The starting design was a 123-residue nanobody that sat against UDP-2,3-diacylglucosamine hydrolase through its CDR2 loop.

Target sequence: MQRFFIADIHLNDNEPVITTGFLAFIEKLPESCELYILGDLFDYWIGDDEYSSLHQKIAGALSDLSRRGINVFFIHGNRDFLIGQHFAEQCQMQILPELSLIDKKSSPLLVLHGDLLCTDDKSYQKFRRKMHNHWLQRLFLMLPMMIRRKIANKLRGESQQYNSRKSEKIMDVNQQAVSTMMQQFQAHTMIHGHTHKPAIHSFKINNIEVKRMVLGAWHDGINFIFQDSQGRFQLYLLSLNINELITTFDQSILNKA

Starting nanobody: QLQLVETGGGLVKPGGSLRLSCVVSGFPLSSRSMAWVRQAPGKELEWVSSIIVRSEIDYYEDSVKGRFTISTDNAKNTLYLQMSSLKPEDTAVYYCARGSRGPRGGTGTFDHWGQGTQVTVSS

A model of the two together, with the target as the first chain:
Amino acid sequence: MQRFFIADIHLNDNEPVITTGFLAFIEKLPESCELYILGDLFDYWIGDDEYSSLHQKIAGALSDLSRRGINVFFIHGNRDFLIGQHFAEQCQMQILPELSLIDKKSSPLLVLHGDLLCTDDKSYQKFRRKMHNHWLQRLFLMLPMMIRRKIANKLRGESQQYNSRKSEKIMDVNQQAVSTMMQQFQAHTMIHGHTHKPAIHSFKINNIEVKRMVLGAWHDGINFIFQDSQGRFQLYLLSLNINELITTFDQSILNKA
Amino acid sequence: QLQLVETGGGLVKPGGSLRLSCVVSGFPLSSRSMAWVRQAPGKELEWVSSIIVRSEIDYYEDSVKGRFTISTDNAKNTLYLQMSSLKPEDTAVYYCARGSRGPRGGTGTFDHWGQGTQVTVSS
């Protein structure tokens, strides 16, 4: 089983180069693989009922993957946590729990968006707890579209102002939170996004070697983690140059010999 | 042609254990997501557990976490639900269901169902 992990694509109308890169990436995926989208596919989401030509274009492209035998899985991010069942069905993708354990009986792999691990950002964690309240989400989705858009624009402005003042203080994961979660799930391998700091981190928990692999943001280039049929992981950090993507897939990923 | 047949229901005392089976025909179990859904008398359908068979991803409704285990035997094309530490609140008809393409259960995203098996937890 070949697997691809992506996150933090942040699709939006103002950056069509990201959309082009995403569609090219989707086109190159091998048949019968799995694609895991670990949140923040879109830069914001205010309901499955919002009309958007971008949303329909992406849903069509993701839906076409099922005809190629490719299974698509989605975990909510902090920007698109309101993606619901209607959009998931349009994409032919399955929404997974925010903490999901893959290959539980063989080589457990823990996947998540990553915002849960940023416990040092206490203001964000308080905000997150509110936004994941199902009753508040239901009430917000009952509002007229114009009101939802106004609220979302206000929240984005406040988030930009907050992040510009405190981004150095961090936004990165708390190492104790990482260790506690990996022990709780008995996982020696973790993949997440959110922090936009792509890397493979190797360290020990109770003398056991573990790995935490972090996905990058797509405004910096096409980023993904590939798991080959032998279960080996590789992080790819490519430019938004489609020729580089094609060459990488043809020479490194689609080579079966 | 496409069939899901549940067995293994019955009467059990509180704290007891029971294993439900769902024998599947007409499609390979490994090609789909599968679920257990239950209905207590006079209540709505309640999603219990799901498994994405190919990826070995299982997940559970909060009230059954740690007590119930979903599993498969792909060679026998059979889905299981191992229930432990049973409570009177677990009394229901349990259905085996095939996931269509939706999220976790409880949202009505299942495209095929078995006839169900009765589980009664009573002293």
């Amino acid at each position: 089983m070949q697997r691809f992990f992506i996150a933090d694509i942040h699709l939006n109308d103002n950056e069509p180069v990201i959309t082009t890169g995403f569609l090219a990436f989707i086109e190159k995926l091998p048949e019968s693989c799995e694609l895991y989208i670990l949140g923040d596919l879109f830069d914001y989401w205010i309901g499955d009922d919002e009309y958007s030509s971008l949303h329909q274009k992406i849903a069509g492209a993701l839906s076409d993957l099922s005809r190629r035998g490719i299974n698509v899985f989605f975990i909510h991010g902090n920007r698109d946590f309101l993606i619901g069942q209607h959009f998931a069905e349009q994409c032919q993708m399955q929404i997974l729990p925010e903490l999901s354990l893959i290959d539980k009986k063989s080589s457990p792999l823990l996947v998540l968006h990553g915002d849960l691990l940023c416990t040092d950002d206490k203001s964000y964690q308080k905000f997150r707890r509110k936004m994941h309240n199902h009753w508040l989400q239901r009430l917000f989705l009952m509002l007229p579209m114009m009101i939802r858009r106004k609220i979302a624009n206000k929240l984005r402005g406040e988030s930009q102002q907050y992040n510009s003042r405190k981004s150095e203080k961090i936004m990165d994961v708390n190492q104790q939170a990482v260790s506690t979660m990996m022990q709780q799930f008995q996982a020696h391998t973790m993949i997440h996004g959110h922090t936009h700091k792509p890397a493979i981190h190797s360290f020990k928990i109770n003398n056991i070697e573990v790995k935490r692999m972090v996905l990058g943001a797509w405004h910096d280039g096409i980023n993904f983690i590939f798991q080959d049929s032998q279960g080996r992981f590789q992080l790819y950090l490519l430019s938004l140059n489609i020729n580089e993507l094609i060459t990488t897939f043809d020479q490194s990923i689609l080579n079966k010999a | 042609q496409l069939q899901l047949v549940e067995t293994g229901g019955g009467l059990v005392k509180p704290g007891g254990s029971l294993r439900l089976s769902c024998v599947v025909s007409g499609f390979p179990l490994s090609s789909r997501s599968m679920a257990w859904v239950r209905q207590a008398p006079g209540k709505e359908l309640e999603w219990v557990s799901s498994i994405i068979v190919r990826s070995e991803i299982d997940y559970y409704e909060d009230s059954v976490k740690g007590r119930f285990t979903i599993s498969t035997d792909n060679a026998k094309n059979t889905l299981y639900l191992q229930m432990s530490s049973l409570k009177p609140e677990d009394t229901a008809v349990y259905y085996c269901a095939r996931g269509s393409r939706g999220p976790r259960g409880g949202t009505g995203t299942f495209d095929h169902w078995g006839q169900g098996t009765q589980v009664t937890v009573s002293s």

With each chain numbered sequentially, binder Ile52 rested on target Phe73 and Gln94, Arg54 on Met1, Ile57 on Leu96 and Ile102, and Tyr59 on Pro97. Binder Ser55 hydrogen-bonded to target Glu34 and Tyr36 and paired backbones with Asp103, while binder Asp58 formed a salt bridge with target Lys104. All structures and binding outcomes here are computer predictions, not measurements. Each mutant was compared with its parent, the best design up to that point.

E56G/R104K was computed to be strongly unfavorable. Binder Glu56 had touched target Asp103, despite their like charges, and bonded to the backbone of target Lys105; binder Arg104 had no stable partner. The mutant could not be placed reliably, so the cause remained unclear.

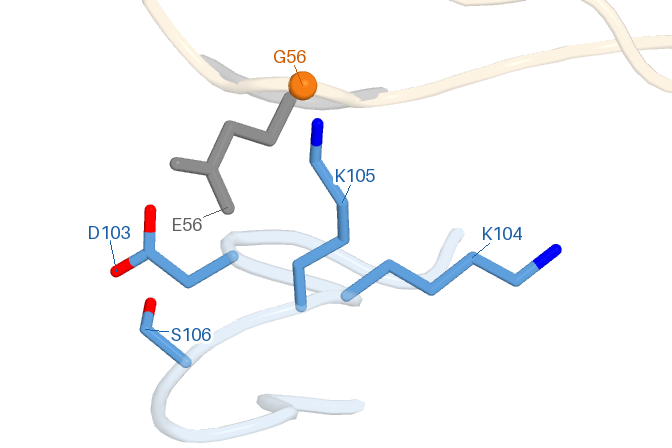
E56G overlaid on the parent's pose, with the old side chain gray, the new residue orange, and target Asp103 through Ser106 blue. Throughout, dashed lines are the polar contacts of just the one model drawn; the text follows the consensus of the predictions, so the two can differ.

S55P/T109D came out favorable in the calculation and became the parent. Binder Pro55 traded serine's hydrogen bonds for packing against target Tyr36, Phe73, Leu96 and Ile102, a hydrophobic patch that plausibly suited its nonpolar ring. Binder Asp109 found no lasting contact. The pose shifted, bringing binder Arg32 into a salt bridge with target Glu89, and CDR3 onto target Gln85 and Ala88. Neither mutation was tested alone.

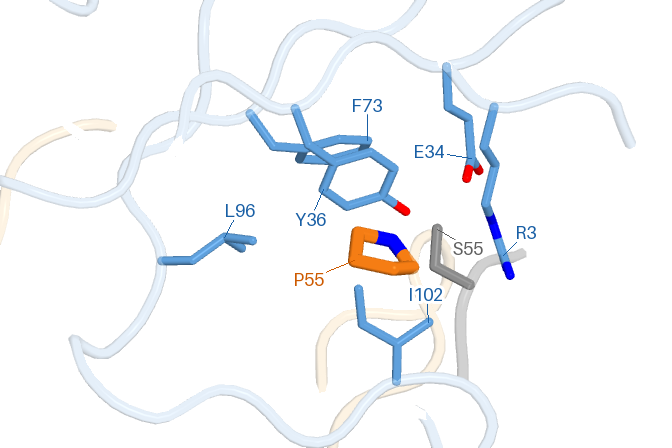
S55P beside target Glu34, Tyr36, Phe73, Leu96 and Ile102.

R54G/R101P was computed to be neutral, so the parent stayed. Binder Gly54 let go of target Met1. In CDR3, Pro101 still lay against target Ala88 and Glu89 but lacked arginine's salt bridge to Glu89 and backbone pairing with Ile95. New hydrogen bonds from the CDR1 backbone to target Asn71 and Gln94 may have compensated.

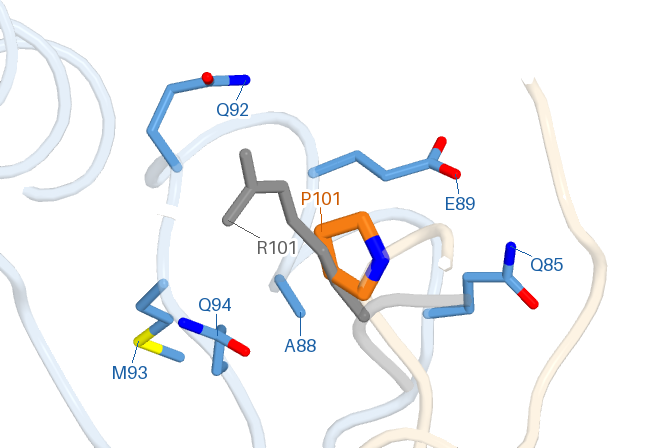
R101P with target Gln85, Ala88, Glu89 and Gln92.

For R32Y/P55G, the prediction was strongly unfavorable, and no dependable pose emerged. The mutations removed both the CDR1 charge that had paired with target Glu89 and the ring that had covered the hydrophobic patch. Either loss could have mattered.

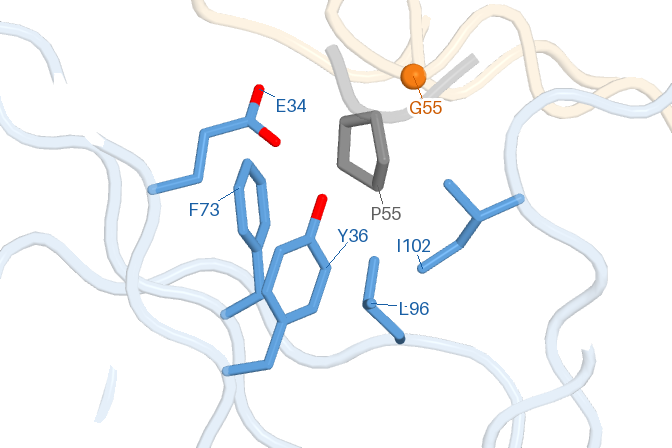
P55G overlaid on the parent's pose near target Tyr36, Phe73, Leu96 and Ile102.

S100T/R101Y was computed to be unfavorable. Binder Thr100 gained a hydrogen bond to target Gln85, and Tyr101 preserved the bonds to target Gln92 and Ile95. However, target Glu89 lost its salt bridges to binder positions 32 and 101, which perhaps outweighed the gains.

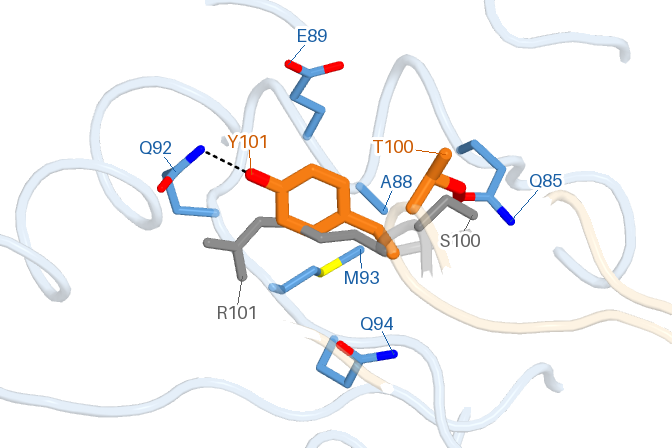
S100T/R101Y with target Gln85, Ala88, Glu89 and Gln92.

The calculation rated R54Y/G102Y unfavorable. Both tyrosines found partners: binder Tyr54 reached target Glu34, Asn71 and Phe73, and Tyr102 reached target His76 and Ile95. But the pose moved, taking binder Pro55 off target Tyr36 and Ile102 and breaking binder Arg32's salt bridge. Accommodating the rings may have cost better contacts elsewhere.

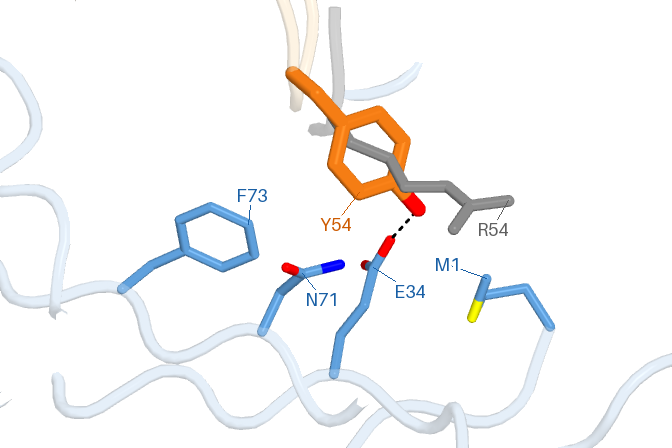
R54Y near target Met1, Glu34, Asn71 and Phe73.

S33L/R54G was computed to be favorable and was carried forward. In CDR1, Leu33 leaned on target Gln94, which serine had only grazed, while binder Gly54 gave up target Met1. Binder Ile52 settled onto target Phe73 and Leu96, and the Ser30 backbone bonded to target Asn71, although binder Arg32 lost its salt bridge. Shedding a long side chain may have eased CDR2's fit, but the two mutations' effects could not be separated.

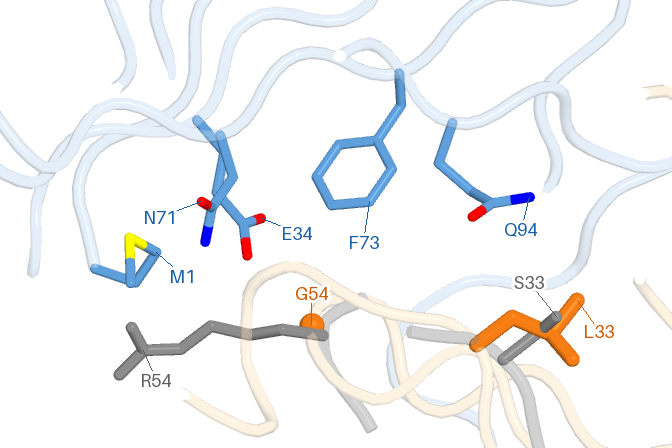
S33L/R54G with target Met1, Glu34, Asn71, Phe73 and Gln94.

P55S/G102A gave a strongly unfavorable prediction. Restoring serine at binder position 55 kept the contact with target Phe73 but lost Tyr36, Ile102 and the backbone pairing with Asp103. Binder Ala102 added packing against target Gln85 and Gly84, so poorer coverage of the hydrophobic patch seemed the likelier cause.

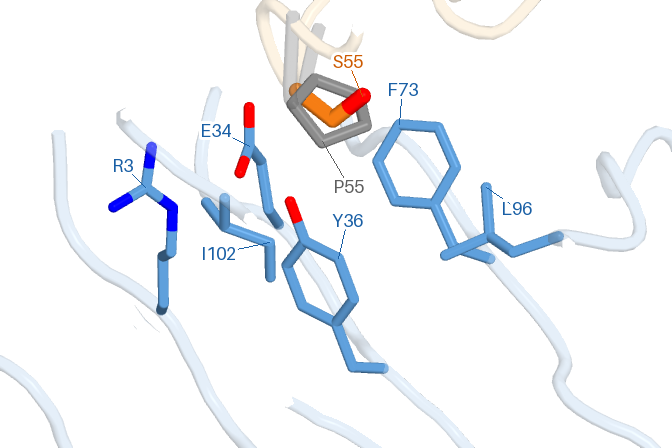
P55S beside target Tyr36, Phe73, Leu96 and Ile102.

P55T/R101K was computed to be highly unfavorable, with no trustworthy pose to inspect. Threonine put a hydroxyl where binder Pro55 had faced nonpolar side chains. Lysine kept the charge of binder Arg101 but not its flat guanidinium group, and charge alone did not preserve the modelled interface in this pair.

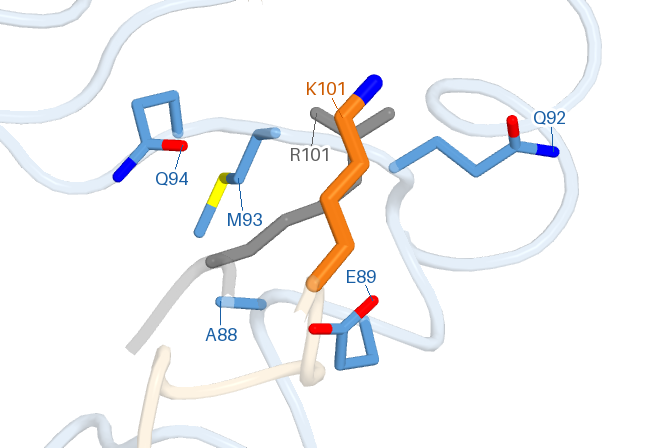
R101K overlaid on the parent's pose near target Ala88, Glu89, Gln92 and Met93.

With S31L/P103D, the computed effect was strongly unfavorable. Binder Leu31 merely brushed target Asn71, as serine had. Binder Asp103 exchanged proline's packing against target Gly84 and Ile95 for a backbone bond to Gln94. A carboxylate is costly to desolvate without a partner, which might have contributed.

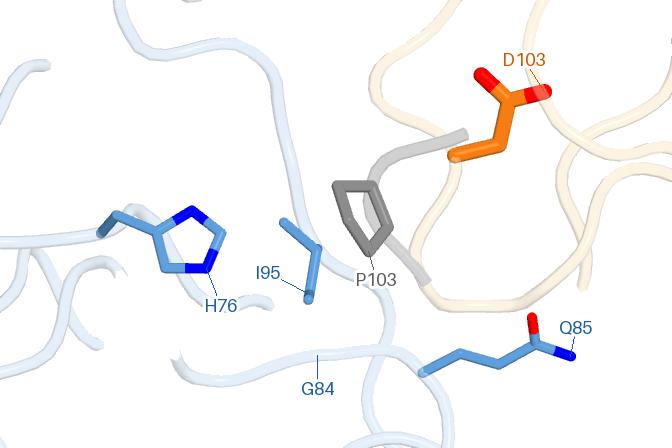
P103D near target His76, Gly84, Gln85 and Ile95.

I52H/R101V was predicted to make little difference and was not kept. Binder His52 left target Phe73 but stayed on Leu96 and hydrogen-bonded to Gln94 and the Ile95 backbone. Binder Val101 replaced arginine's broad network with packing against target Gln85 and Ile95. The new polar bonds, including others from CDR1, may have balanced that loss.

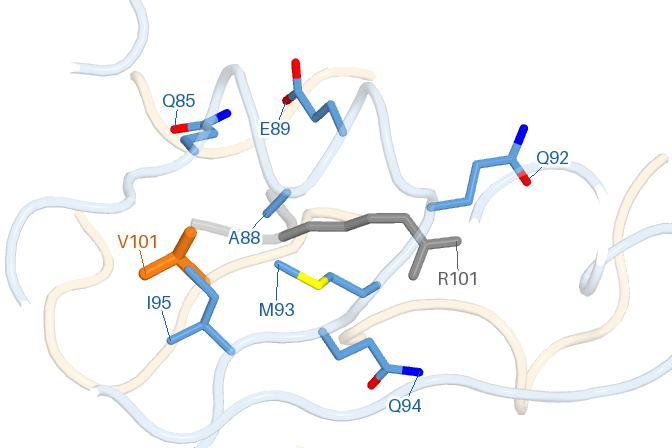
R101V with target Gln85, Glu89, Gln92 and Ile95.

R32Y/F110L was computed to be strongly unfavorable. The direct contacts did not explain it, since binder Arg32 had only skimmed the target in this parent, Phe110 had no steady partner, and neither replacement found one. Neighboring binder residues 33, 100 and 101 lost contacts, suggesting an indirect effect on loop shape.

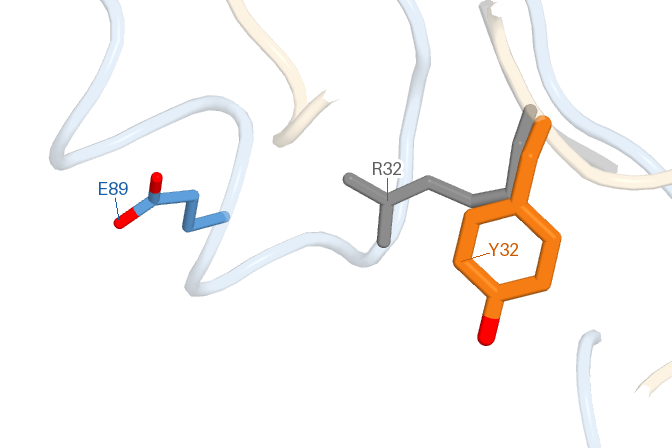
R32Y near target Glu89.

The prediction for S100R/R101P was unfavorable. Binder Arg100 took over the salt bridge to target Glu89, but Pro101 lost the contacts with target Gln92, Met93, Gln94 and Ile95. Moving the charge one position along apparently did not replace everything the original arginine had done.

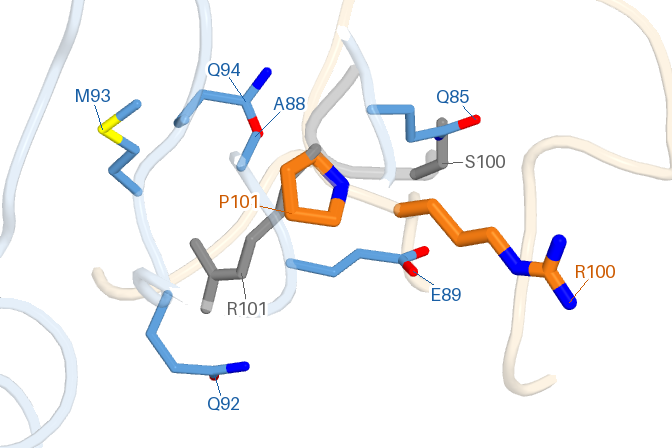
S100R/R101P with target Gln85, Glu89, Gln92 and Met93.

R101T/P103V was strongly unfavorable by computation. Binder Thr101 retained only packing against target Ala88 and Glu89, and Val103 swapped proline's packing for a backbone bond to target Gln94. Binder Ser100 also left target Gln85, consistent with a generally looser CDR3 fit.

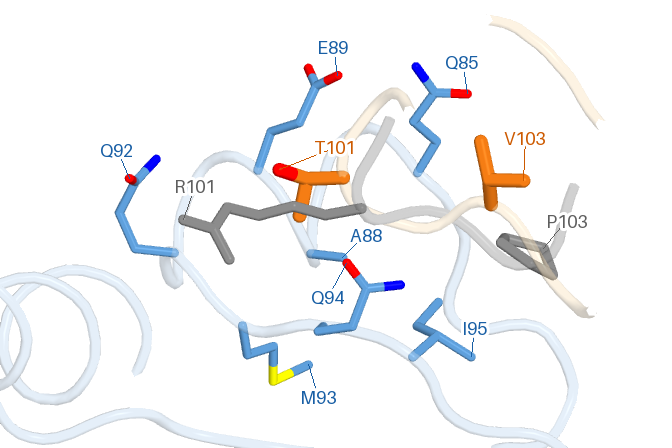
R101T/P103V beside target Gln85, Ala88, Glu89, Gln94 and Ile95.

R101P/P103A was computed to be unfavorable. Binder Pro101 touched target Glu89 and Gln92 without arginine's polar bonds, and Ala103 hardly reached the target, losing proline's hold on Gly84 and Ile95. Binder Arg104 moved onto target Ile95, apparently without making up the difference.

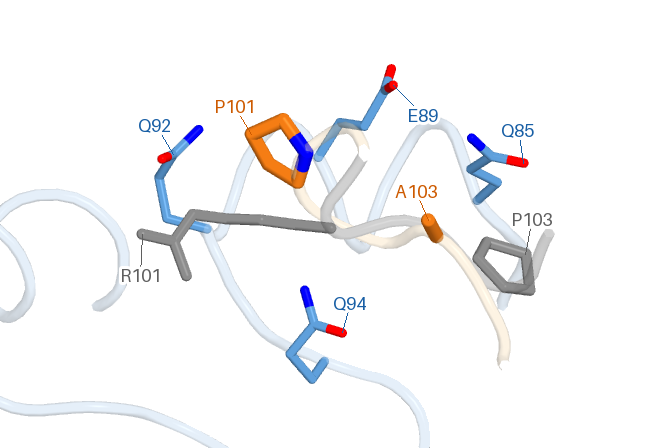
R101P/P103A, with the parent overlaid on the new pose, near target Gln85, Glu89, Gln92 and Gln94.

G102A/P103Q was computed to be favorable and became the parent. Where glycine had made only glancing contact, binder Ala102 lay against target Gln85 and bonded to it through its backbone. Binder Gln103 traded proline's packing for a backbone bond to target Gln94. Binder Ser30, Leu33 and Ser100 also gained hydrogen bonds, while Leu33, Ile52 and Ile57 lost some packing. Both Ala102 and that backbone bond from position 103 had appeared in unfavorable mutants, so the benefit probably depended on the combination.

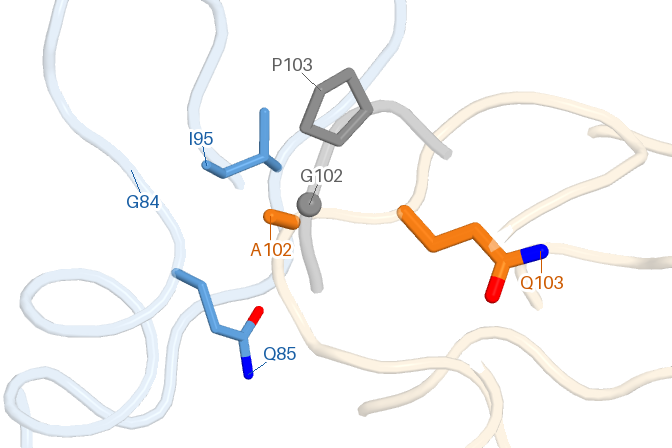
G102A/P103Q, with the parent overlaid on the new pose, near target Gly84, Gln85 and Ile95.

R32T/E56Q yielded an unfavorable prediction. Binder Gln56 removed the like-charge pairing with target Asp103, but Thr32 could not form the salt bridge to target Glu89 that Arg32 had regained in this parent. The lost attraction may have outweighed the relieved repulsion.

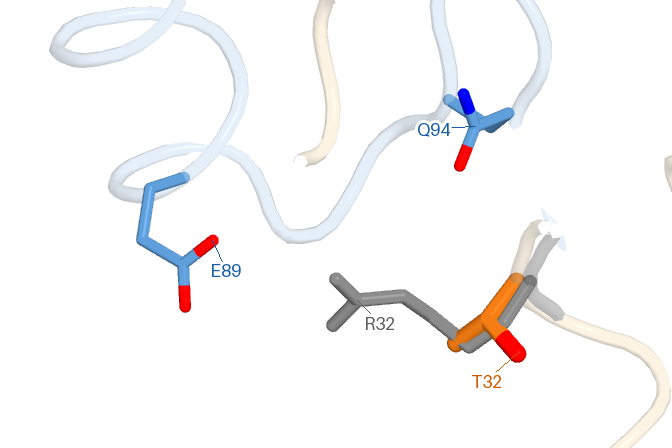
R32T near target Glu89 and Gln94.

The best design therefore carried S33L/R54G/S55P/G102A/P103Q/T109D. It was computed to be far more favorable than the start, with a confidently predicted interface.

Final sequence: QLQLVETGGGLVKPGGSLRLSCVVSGFPLSSRLMAWVRQAPGKELEWVSSIIVGPEIDYYEDSVKGRFTISTDNAKNTLYLQMSSLKPEDTAVYYCARGSRAQRGGTGDFDHWGQGTQVTVSS

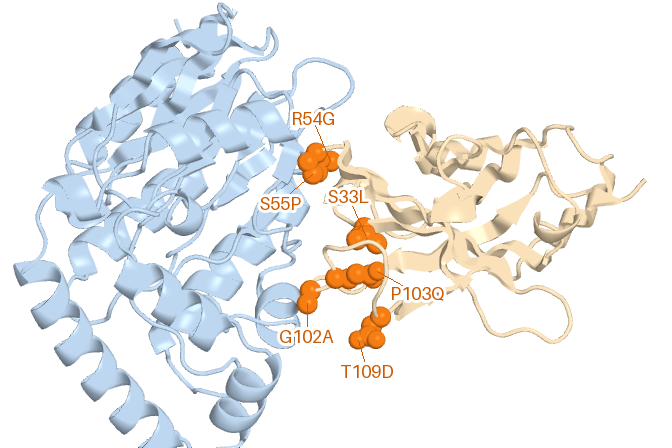
The final complex, with the target pale blue, the binder pale orange, and side chains differing from the start as orange spheres.

For this target, the predictions favored a binder anchored in two places. In CDR2, they favored compact, nonpolar Pro55 against target Tyr36, Phe73 and Ile102, with glycine before it and Ile52 on target Leu96. In CDR3, they favored Arg101, whose long side chain lay along target Ala88, Gln92 and Met93 and paired with Glu89, while its backbone bonded to target Ile95. Proline and valine there were each tolerated in one combination, but no mutant replacing it improved on its parent.

Around those anchors, the predictions favored small residues at binder positions 100 and 102 bonding to target Gln85, Leu33 and Gln103 with their backbones bonded to target Gln94, and Arg32 facing target Glu89. Because mutations always came in pairs, these assignments remain inferences. With that caution, the changes to avoid were replacing binder Pro55 with glycine or a small polar residue, removing Arg32, putting aspartate at binder position 103, and crowding the contact loops with tyrosines.